# Fitting a nanobody to the helix and strand of a DUF5615 protein

The surface covered by this nanobody joined a largely hydrophobic helix face to the edge of a beta strand. It belonged to a DUF5615 domain-containing protein from Mammaliicoccus.

Target sequence: MNKQKVGIDGCNITSEIYVEILQHTSNIDIVACTDESLSKAISMKNKYDIPQVMTRSKMYKDKKIDYIIKL

Starting nanobody: EVQLVESGGGLVQAGGSLRLFCAASGFTDGIHFNAWLRQAPGKRREWVATIRGPGRTFYADSVKDRFTISRDNAKNTVSLQMNSLKPEDTAIYFCARLDRYENGRIIHPSAYWGQGTQVTVSS

Modelled complex:
Amino acid sequence: MNKQKVGIDGCNITSEIYVEILQHTSNIDIVACTDESLSKAISMKNKYDIPQVMTRSKMYKDKKIDYIIKL
Amino acid sequence: EVQLVESGGGLVQAGGSLRLFCAASGFTDGIHFNAWLRQAPGKRREWVATIRGPGRTFYADSVKDRFTISRDNAKNTVSLQMNSLKPEDTAIYFCARLDRYENGRIIHPSAYWGQGTQVTVSS
Repeated sequence: MNKQKVGIDGCNITSEIYVEILQHTSNIDIVACTDESLSKAISMKNKYDIPQVMTRSKMYKDKKIDYIIKL
Repeated sequence: EVQLVESGGGLVQAGGSLRLFCAASGFTDGIHFNAWLRQAPGKRREWVATIRGPGRTFYADSVKDRFTISRDNAKNTVSLQMNSLKPEDTAIYFCARLDRYENGRIIHPSAYWGQGTQVTVSS
């Protein structure tokens, strides 16, 4: 379908607010998150059922990610 | 320059009601979302409600059908009507605003929130 794939760069309270809003948008699929703190990235992944944590380098190089939200 | 100020908090008995207000100043008009979050002592801040526009409101399951978020563009305020309050609703309540702008593939959202207002629900 026409779902846009989104990566989250930065896992903090600001990104949690944004993720809550995005999850109510029918054409967006959050596929990965990253943070310099691995524990913050894992916490966000588990809270919002995001499929994976990526390194920042991998996220920005991944051609399957349509947009990156940088926080 | 930009500022969000919450008000309307206080002490209320269980089953009671309160209405919170969030006054915004210094913001440029544009596409934005408004939200309320709350943080109870010793707990993580949690999302409560979001308003994107008329008829576009969203609520956490724990407050659905009891809380109503609304926006008054003429007064540049966002409100949270809280009915049937429970002790578990005790928290500092923060209003938030998310402005969106994008630069190609990379989206740089701006988020703002205030200092919060205390709501205490006694049993």

All structures and binding effects here were a prediction model's estimates, not measurements. Residues are numbered sequentially along each chain, without an antibody numbering scheme.

At the start, the binder's CDR3 loop ran along the strand, with Arg105 and Ile107 forming backbone hydrogen bonds to it. Binder Leu98 and Trp113 covered the target helix at Ile17, Tyr18 and Ile21.

## The helix face and CDR3

Isoleucine in place of the binder's Phe58, with glycine in place of His108, was predicted to disfavor binding relative to the start. Phe58, in CDR2, had grazed target His24, while His108, in CDR3, had rested on target Lys70. The mutant could not be placed reliably on the target, so neither replacement could be singled out.

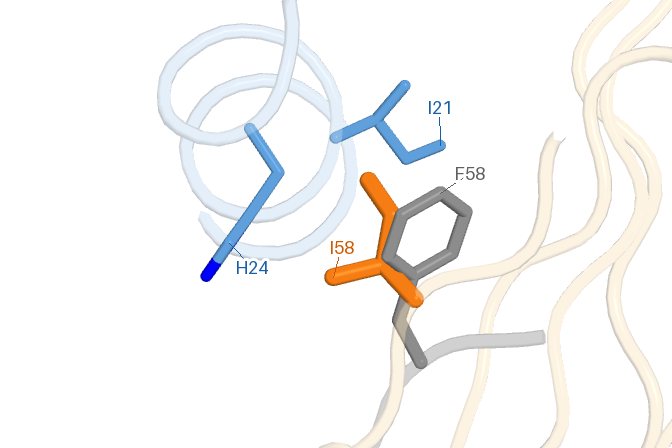
Isoleucine (orange) in place of Phe58 (gray), with target Ile21 and His24 (blue). Only one of the repeated predictions is pictured each time, with dashes for its possible hydrogen bonds; the discussion ignores those that don't recur across predictions.

The computed outcome for glutamate in place of Arg100, in CDR3, was a gain over the start. Arginine had made no lasting contact, whereas glutamate lay against target Tyr18 and hydrogen-bonded to it. Binder Arg52 also gained a hydrogen bond to target Ser26. Either the new contacts or the removal of a long, positive side chain may have helped. This became the best design so far.

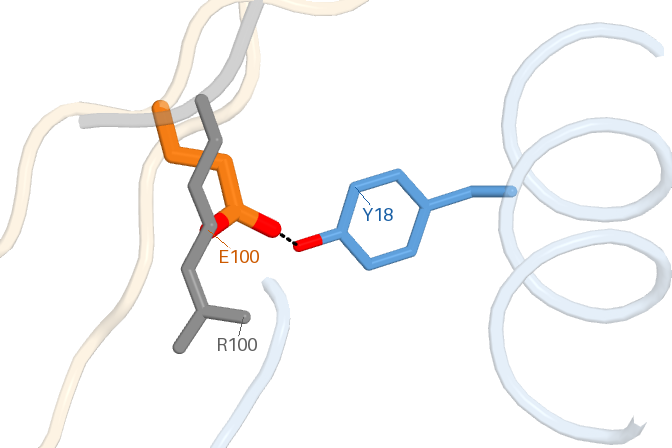
Glutamate in place of Arg100, with target Tyr18.

With asparagine in place of Ile31 and tyrosine in place of His108, modelled binding came out stronger than for the best design so far. Position 31, in CDR1, had no steady partner before or after. Tyrosine lay on target Lys70 as histidine had, and its larger ring may have suited the lysine's long side chain, though its contribution was not isolated. Both replacements were carried forward.

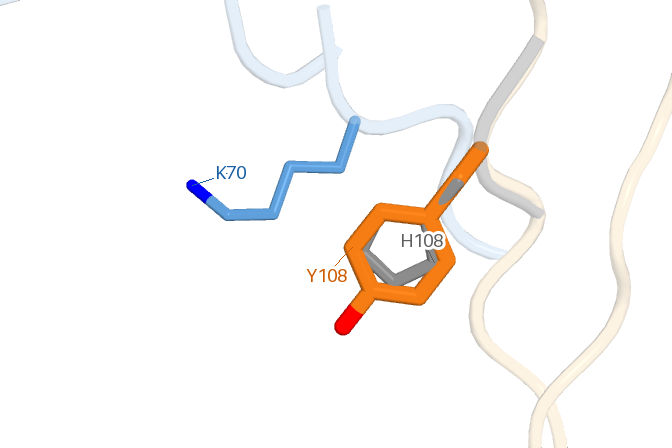
Tyrosine in place of His108, with target Lys70.

## The approach to the strand

Methionine in place of Arg52, with leucine in place of Arg105, had a strongly unfavorable predicted effect. In CDR2, Arg52 had hydrogen-bonded to target Thr25 and Ser26, while methionine only brushed target Ile21. Arg105 had hydrogen-bonded to the backbone of target Tyr60 and Ile65 and leaned on target Tyr67. Leucine kept only the backbone pairing with target Ile68, and the binder shifted position.

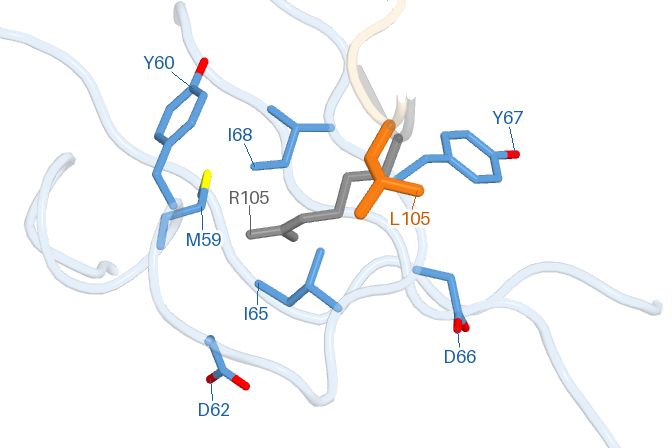
Leucine in place of Arg105, with target Tyr60, Ile65, Tyr67 and Ile68.

The mutant with only glycine in place of Arg105 was dropped, as it was expected to bind worse. The pairing with target Ile68, which needs no side chain, survived, but the contacts with target Tyr60, Ile65 and Tyr67 vanished. This suggested that arginine's reach and its hydrogen bonds to backbone oxygens mattered.

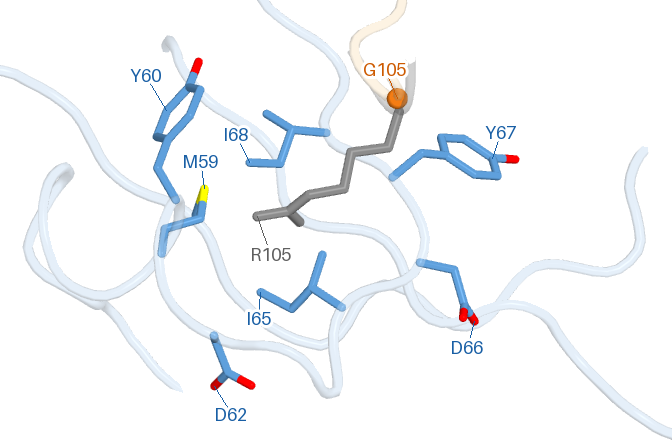
Glycine in place of Arg105, with target Tyr60, Ile65, Tyr67 and Ile68.

Tyrosine in place of Arg52, together with serine in place of Arg105, disfavored binding in the model. Tyrosine found no stable partner. Serine still met target Tyr67 and Ile68 but was presumably too short to reach the backbone of target Tyr60 and Ile65. Both arginines stayed.

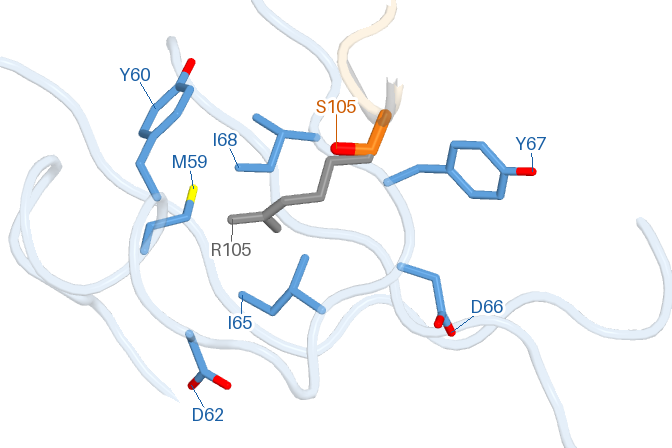
Serine in place of Arg105, with target Tyr60, Ile65, Tyr67 and Ile68.

## Between helix and strand

For serine in place of Glu100 and valine in place of Pro109, the predicted outcome against the best design so far was a wash. Serine lost contact with target Tyr18. Valine kept proline's packing against target Tyr18, Ile69 and Leu71 and, having the amide hydrogen that proline lacks, added a backbone hydrogen bond to target Lys70. The effects may have cancelled, or both may have been small.

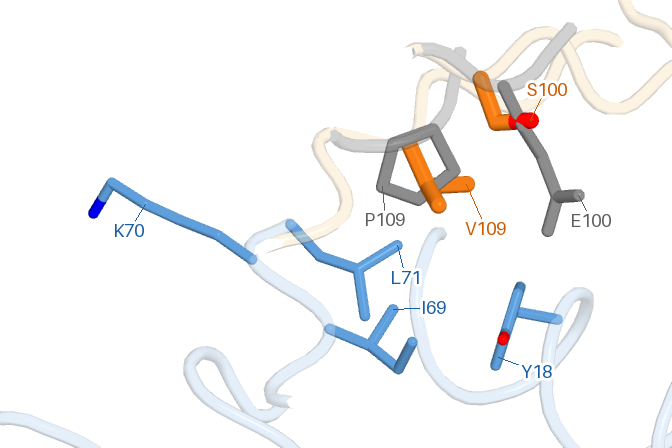
Valine in place of Pro109 and serine in place of Glu100, with target Tyr18, Ile69, Lys70 and Leu71.

With glutamate in place of Pro109, computed binding came out about equal to that of the best design so far. Glutamate made the same contacts as valine, including the bond to target Lys70. The position seemed tolerant, and the added bond brought no evident net benefit. Proline was retained.

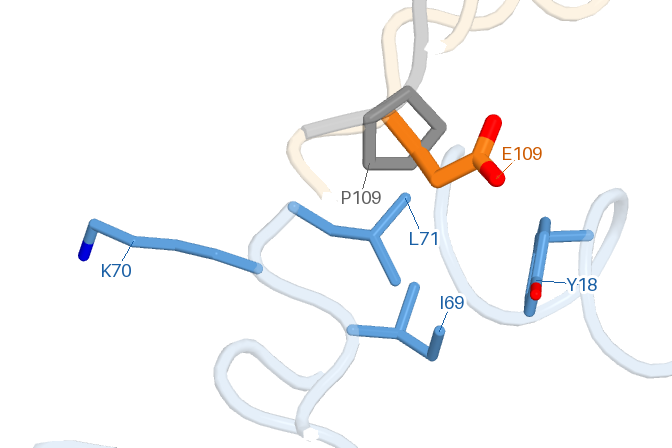
Glutamate in place of Pro109, with target Tyr18, Ile69, Lys70 and Leu71.

## Along the helix

The predicted effect of aspartate in place of both Pro54 and Ala111 was favorable. Position 54, in CDR2, held no steady contact either way. In CDR3, Ala111 had only skimmed target Thr14, whereas aspartate packed against it and formed a hydrogen bond, a natural match for a threonine near the start of a helix. Binder Phe33 also moved from target Leu22 to Tyr18 and Ile21. The new bond was a plausible cause, but neither aspartate was tested alone. Both joined the best design so far.

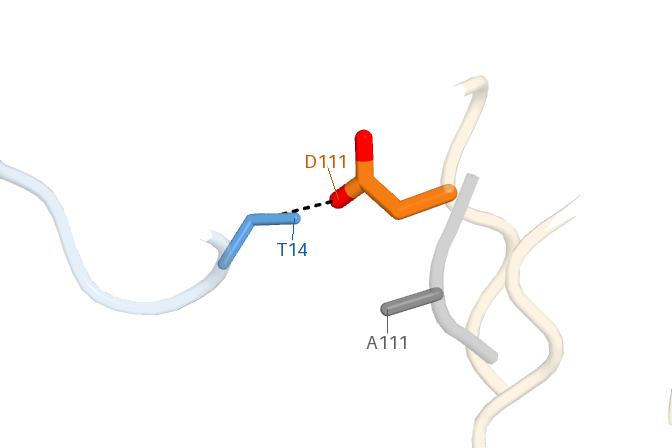
Aspartate in place of Ala111, with target Thr14.

The mutant with isoleucine in place of Phe33, in CDR1, showed neither gain nor loss in predicted binding. Isoleucine still covered target Tyr18 and Ile21 but let go of target Ile17, which binder Leu98 picked up. A smaller hydrophobic side chain apparently sufficed, although phenylalanine was kept.

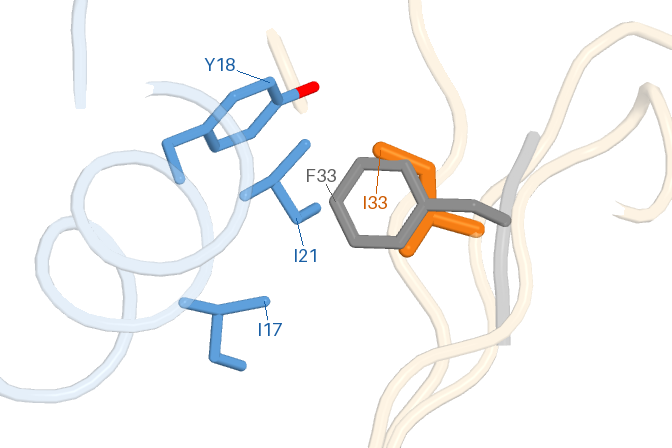
Isoleucine in place of Phe33, with target Ile17, Tyr18 and Ile21.

Tryptophan in place of Thr50, with threonine in place of Leu98, was computed to disfavor binding heavily. Thr50, in CDR2, had sat against target Ile21, and Leu98 against target Thr14 and Tyr18. No trustworthy arrangement of the complex emerged. Tryptophan may have crowded the helix, or threonine may have left it poorly covered.

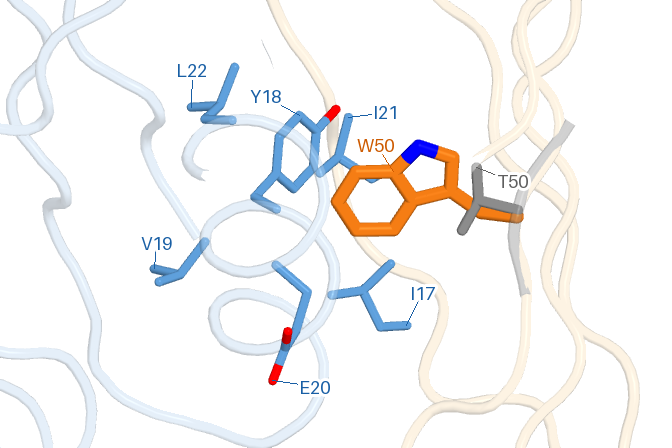
Tryptophan in place of Thr50, laid onto the earlier design's pose, with target Ile17 through Leu22.

## The strand edge and the CDR2 flank

Against the best design so far, the modelled outcome for serine in place of Arg105 and leucine in place of Pro109 was a loss. Leucine preserved proline's packing and added the backbone bond to target Lys70, while serine gave up the bonds to target Tyr60 and Ile65. Earlier mutants made position 105 the likelier cause.

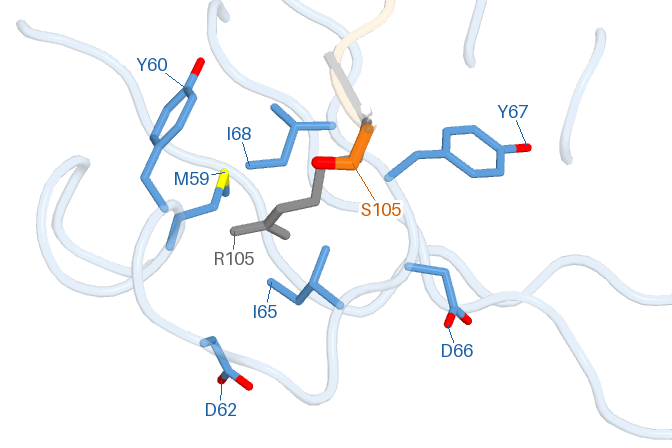
Serine in place of Arg105, with target Tyr60 and Ile65 through Ile68.

With isoleucine in place of Phe58 and glutamine in place of Arg105, predicted binding came out far weaker. Phe58 had by now settled against target Ile21 and His24, so the pair altered contacts at both helix and strand. The mutant's placement was too uncertain to show which mattered more.

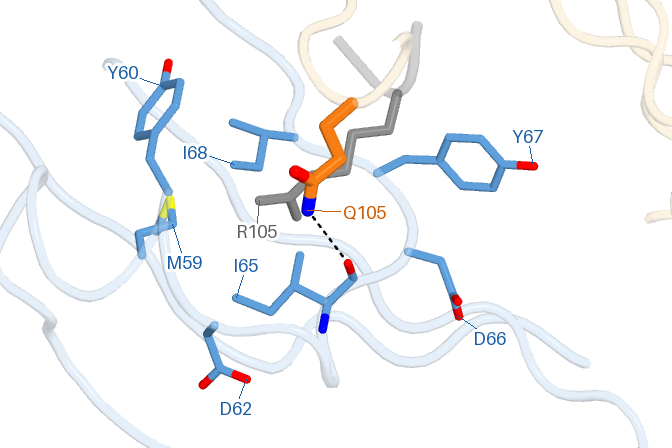
Glutamine in place of Arg105, with target Tyr60 and Ile65 through Ile68.

Isoleucine in place of Arg52, on its own, had a strongly unfavorable computed effect. Arginine by then only grazed target Ile21, and isoleucine lightly touched target Thr25 and Asn27, so local contacts did not explain the result. The effect may have been indirect: among other losses, binder Arg44 gave up its salt bridge to target Glu16, and binder Phe58 left target His24.

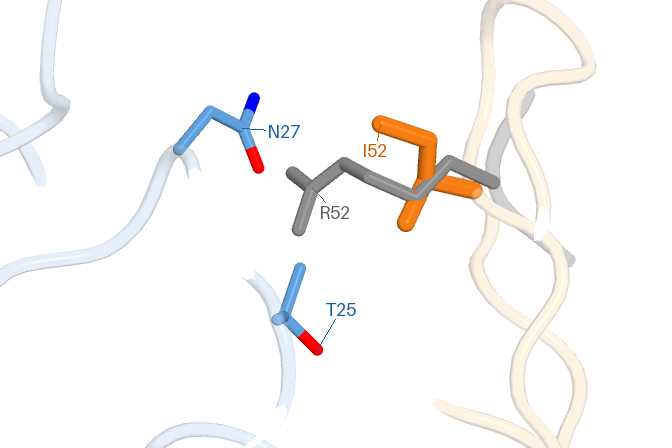
Isoleucine in place of Arg52, with the old binder laid onto the new pose, beside target Thr25 and Asn27.

## Around the target's Tyr18

The mutant with isoleucine in place of Glu100 was predicted to bind no better and no worse. Isoleucine lay against target Tyr18 without a hydrogen bond, and binder Ile107 gained contact with that tyrosine as Leu98 lost it. The bond thus seemed dispensable, and the earlier gain may have owed more to removing arginine. Glutamate stayed.

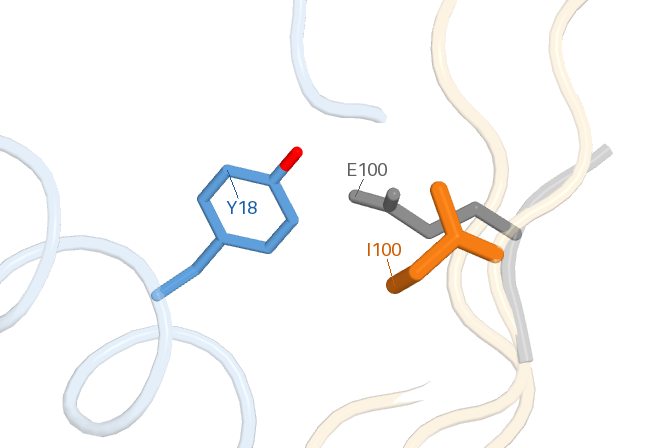
Isoleucine in place of Glu100, with target Tyr18.

Leucine in place of Glu100, with glycine in place of Arg105, disfavored modelled binding. Leucine made no lasting contact, and glycine kept only the pairing with target Ile68. The binder shifted, and its Phe33 came away from target Tyr18 and Ile21. Glycine alone had already been unfavorable, so leucine's share was unclear.

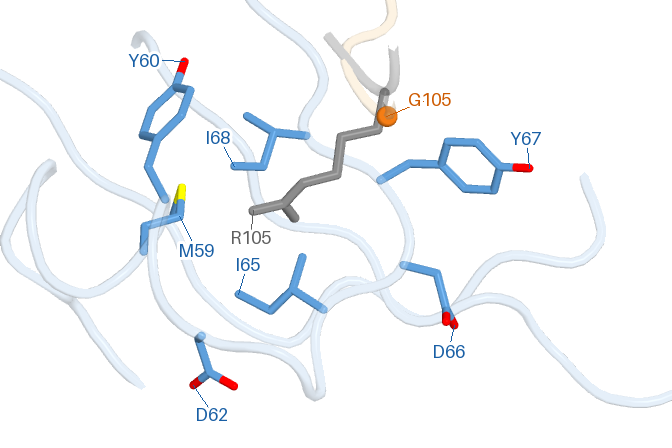
Glycine in place of Arg105, with target Tyr60 and Ile65 through Ile68.

## The whole interface

The best design overall carried Asn31, Asp54, Glu100, Tyr108 and Asp111. It was predicted to bind far better than the start, with moderate confidence in its modelled interface.

Final sequence: EVQLVESGGGLVQAGGSLRLFCAASGFTDGNHFNAWLRQAPGKRREWVATIRGDGRTFYADSVKDRFTISRDNAKNTVSLQMNSLKPEDTAIYFCARLDEYENGRIIYPSDYWGQGTQVTVSS

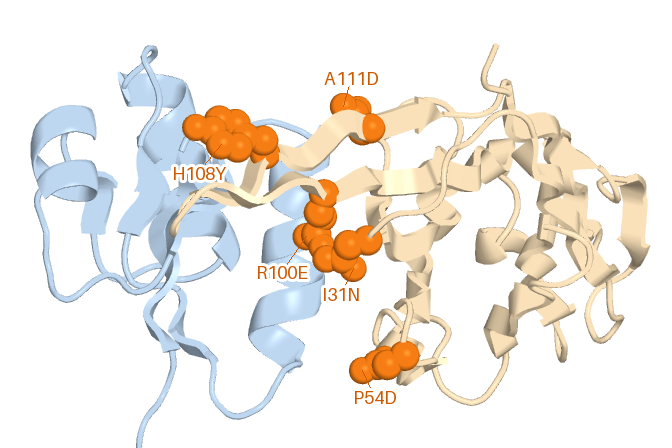
The final complex, with the target pale blue, the binder pale orange and side chains that differ from the start as orange spheres.

Along the target's strand, the predictions favored backbone pairing through binder positions 105 and 107, with arginine at 105 to reach the backbone of target Tyr60 and Ile65. Over the helix, they favored hydrophobic cover, supplied by binder Phe58, Leu98, Trp113 and either phenylalanine or isoleucine at 33. Tyrosine at 108 against target Lys70 and aspartate at 111 beside target Thr14 were each favored as part of a pair. Binder position 100 did better with glutamate than arginine and also accepted isoleucine, while 109 tolerated substitutes that preserved its packing.

The predictions argued against replacing binder Arg105 or Arg52, even where the latter's contacts looked slight. On the evidence of paired replacements only, they also disfavored isoleucine at 58, and a bulky residue at 50 combined with a small polar one at 98.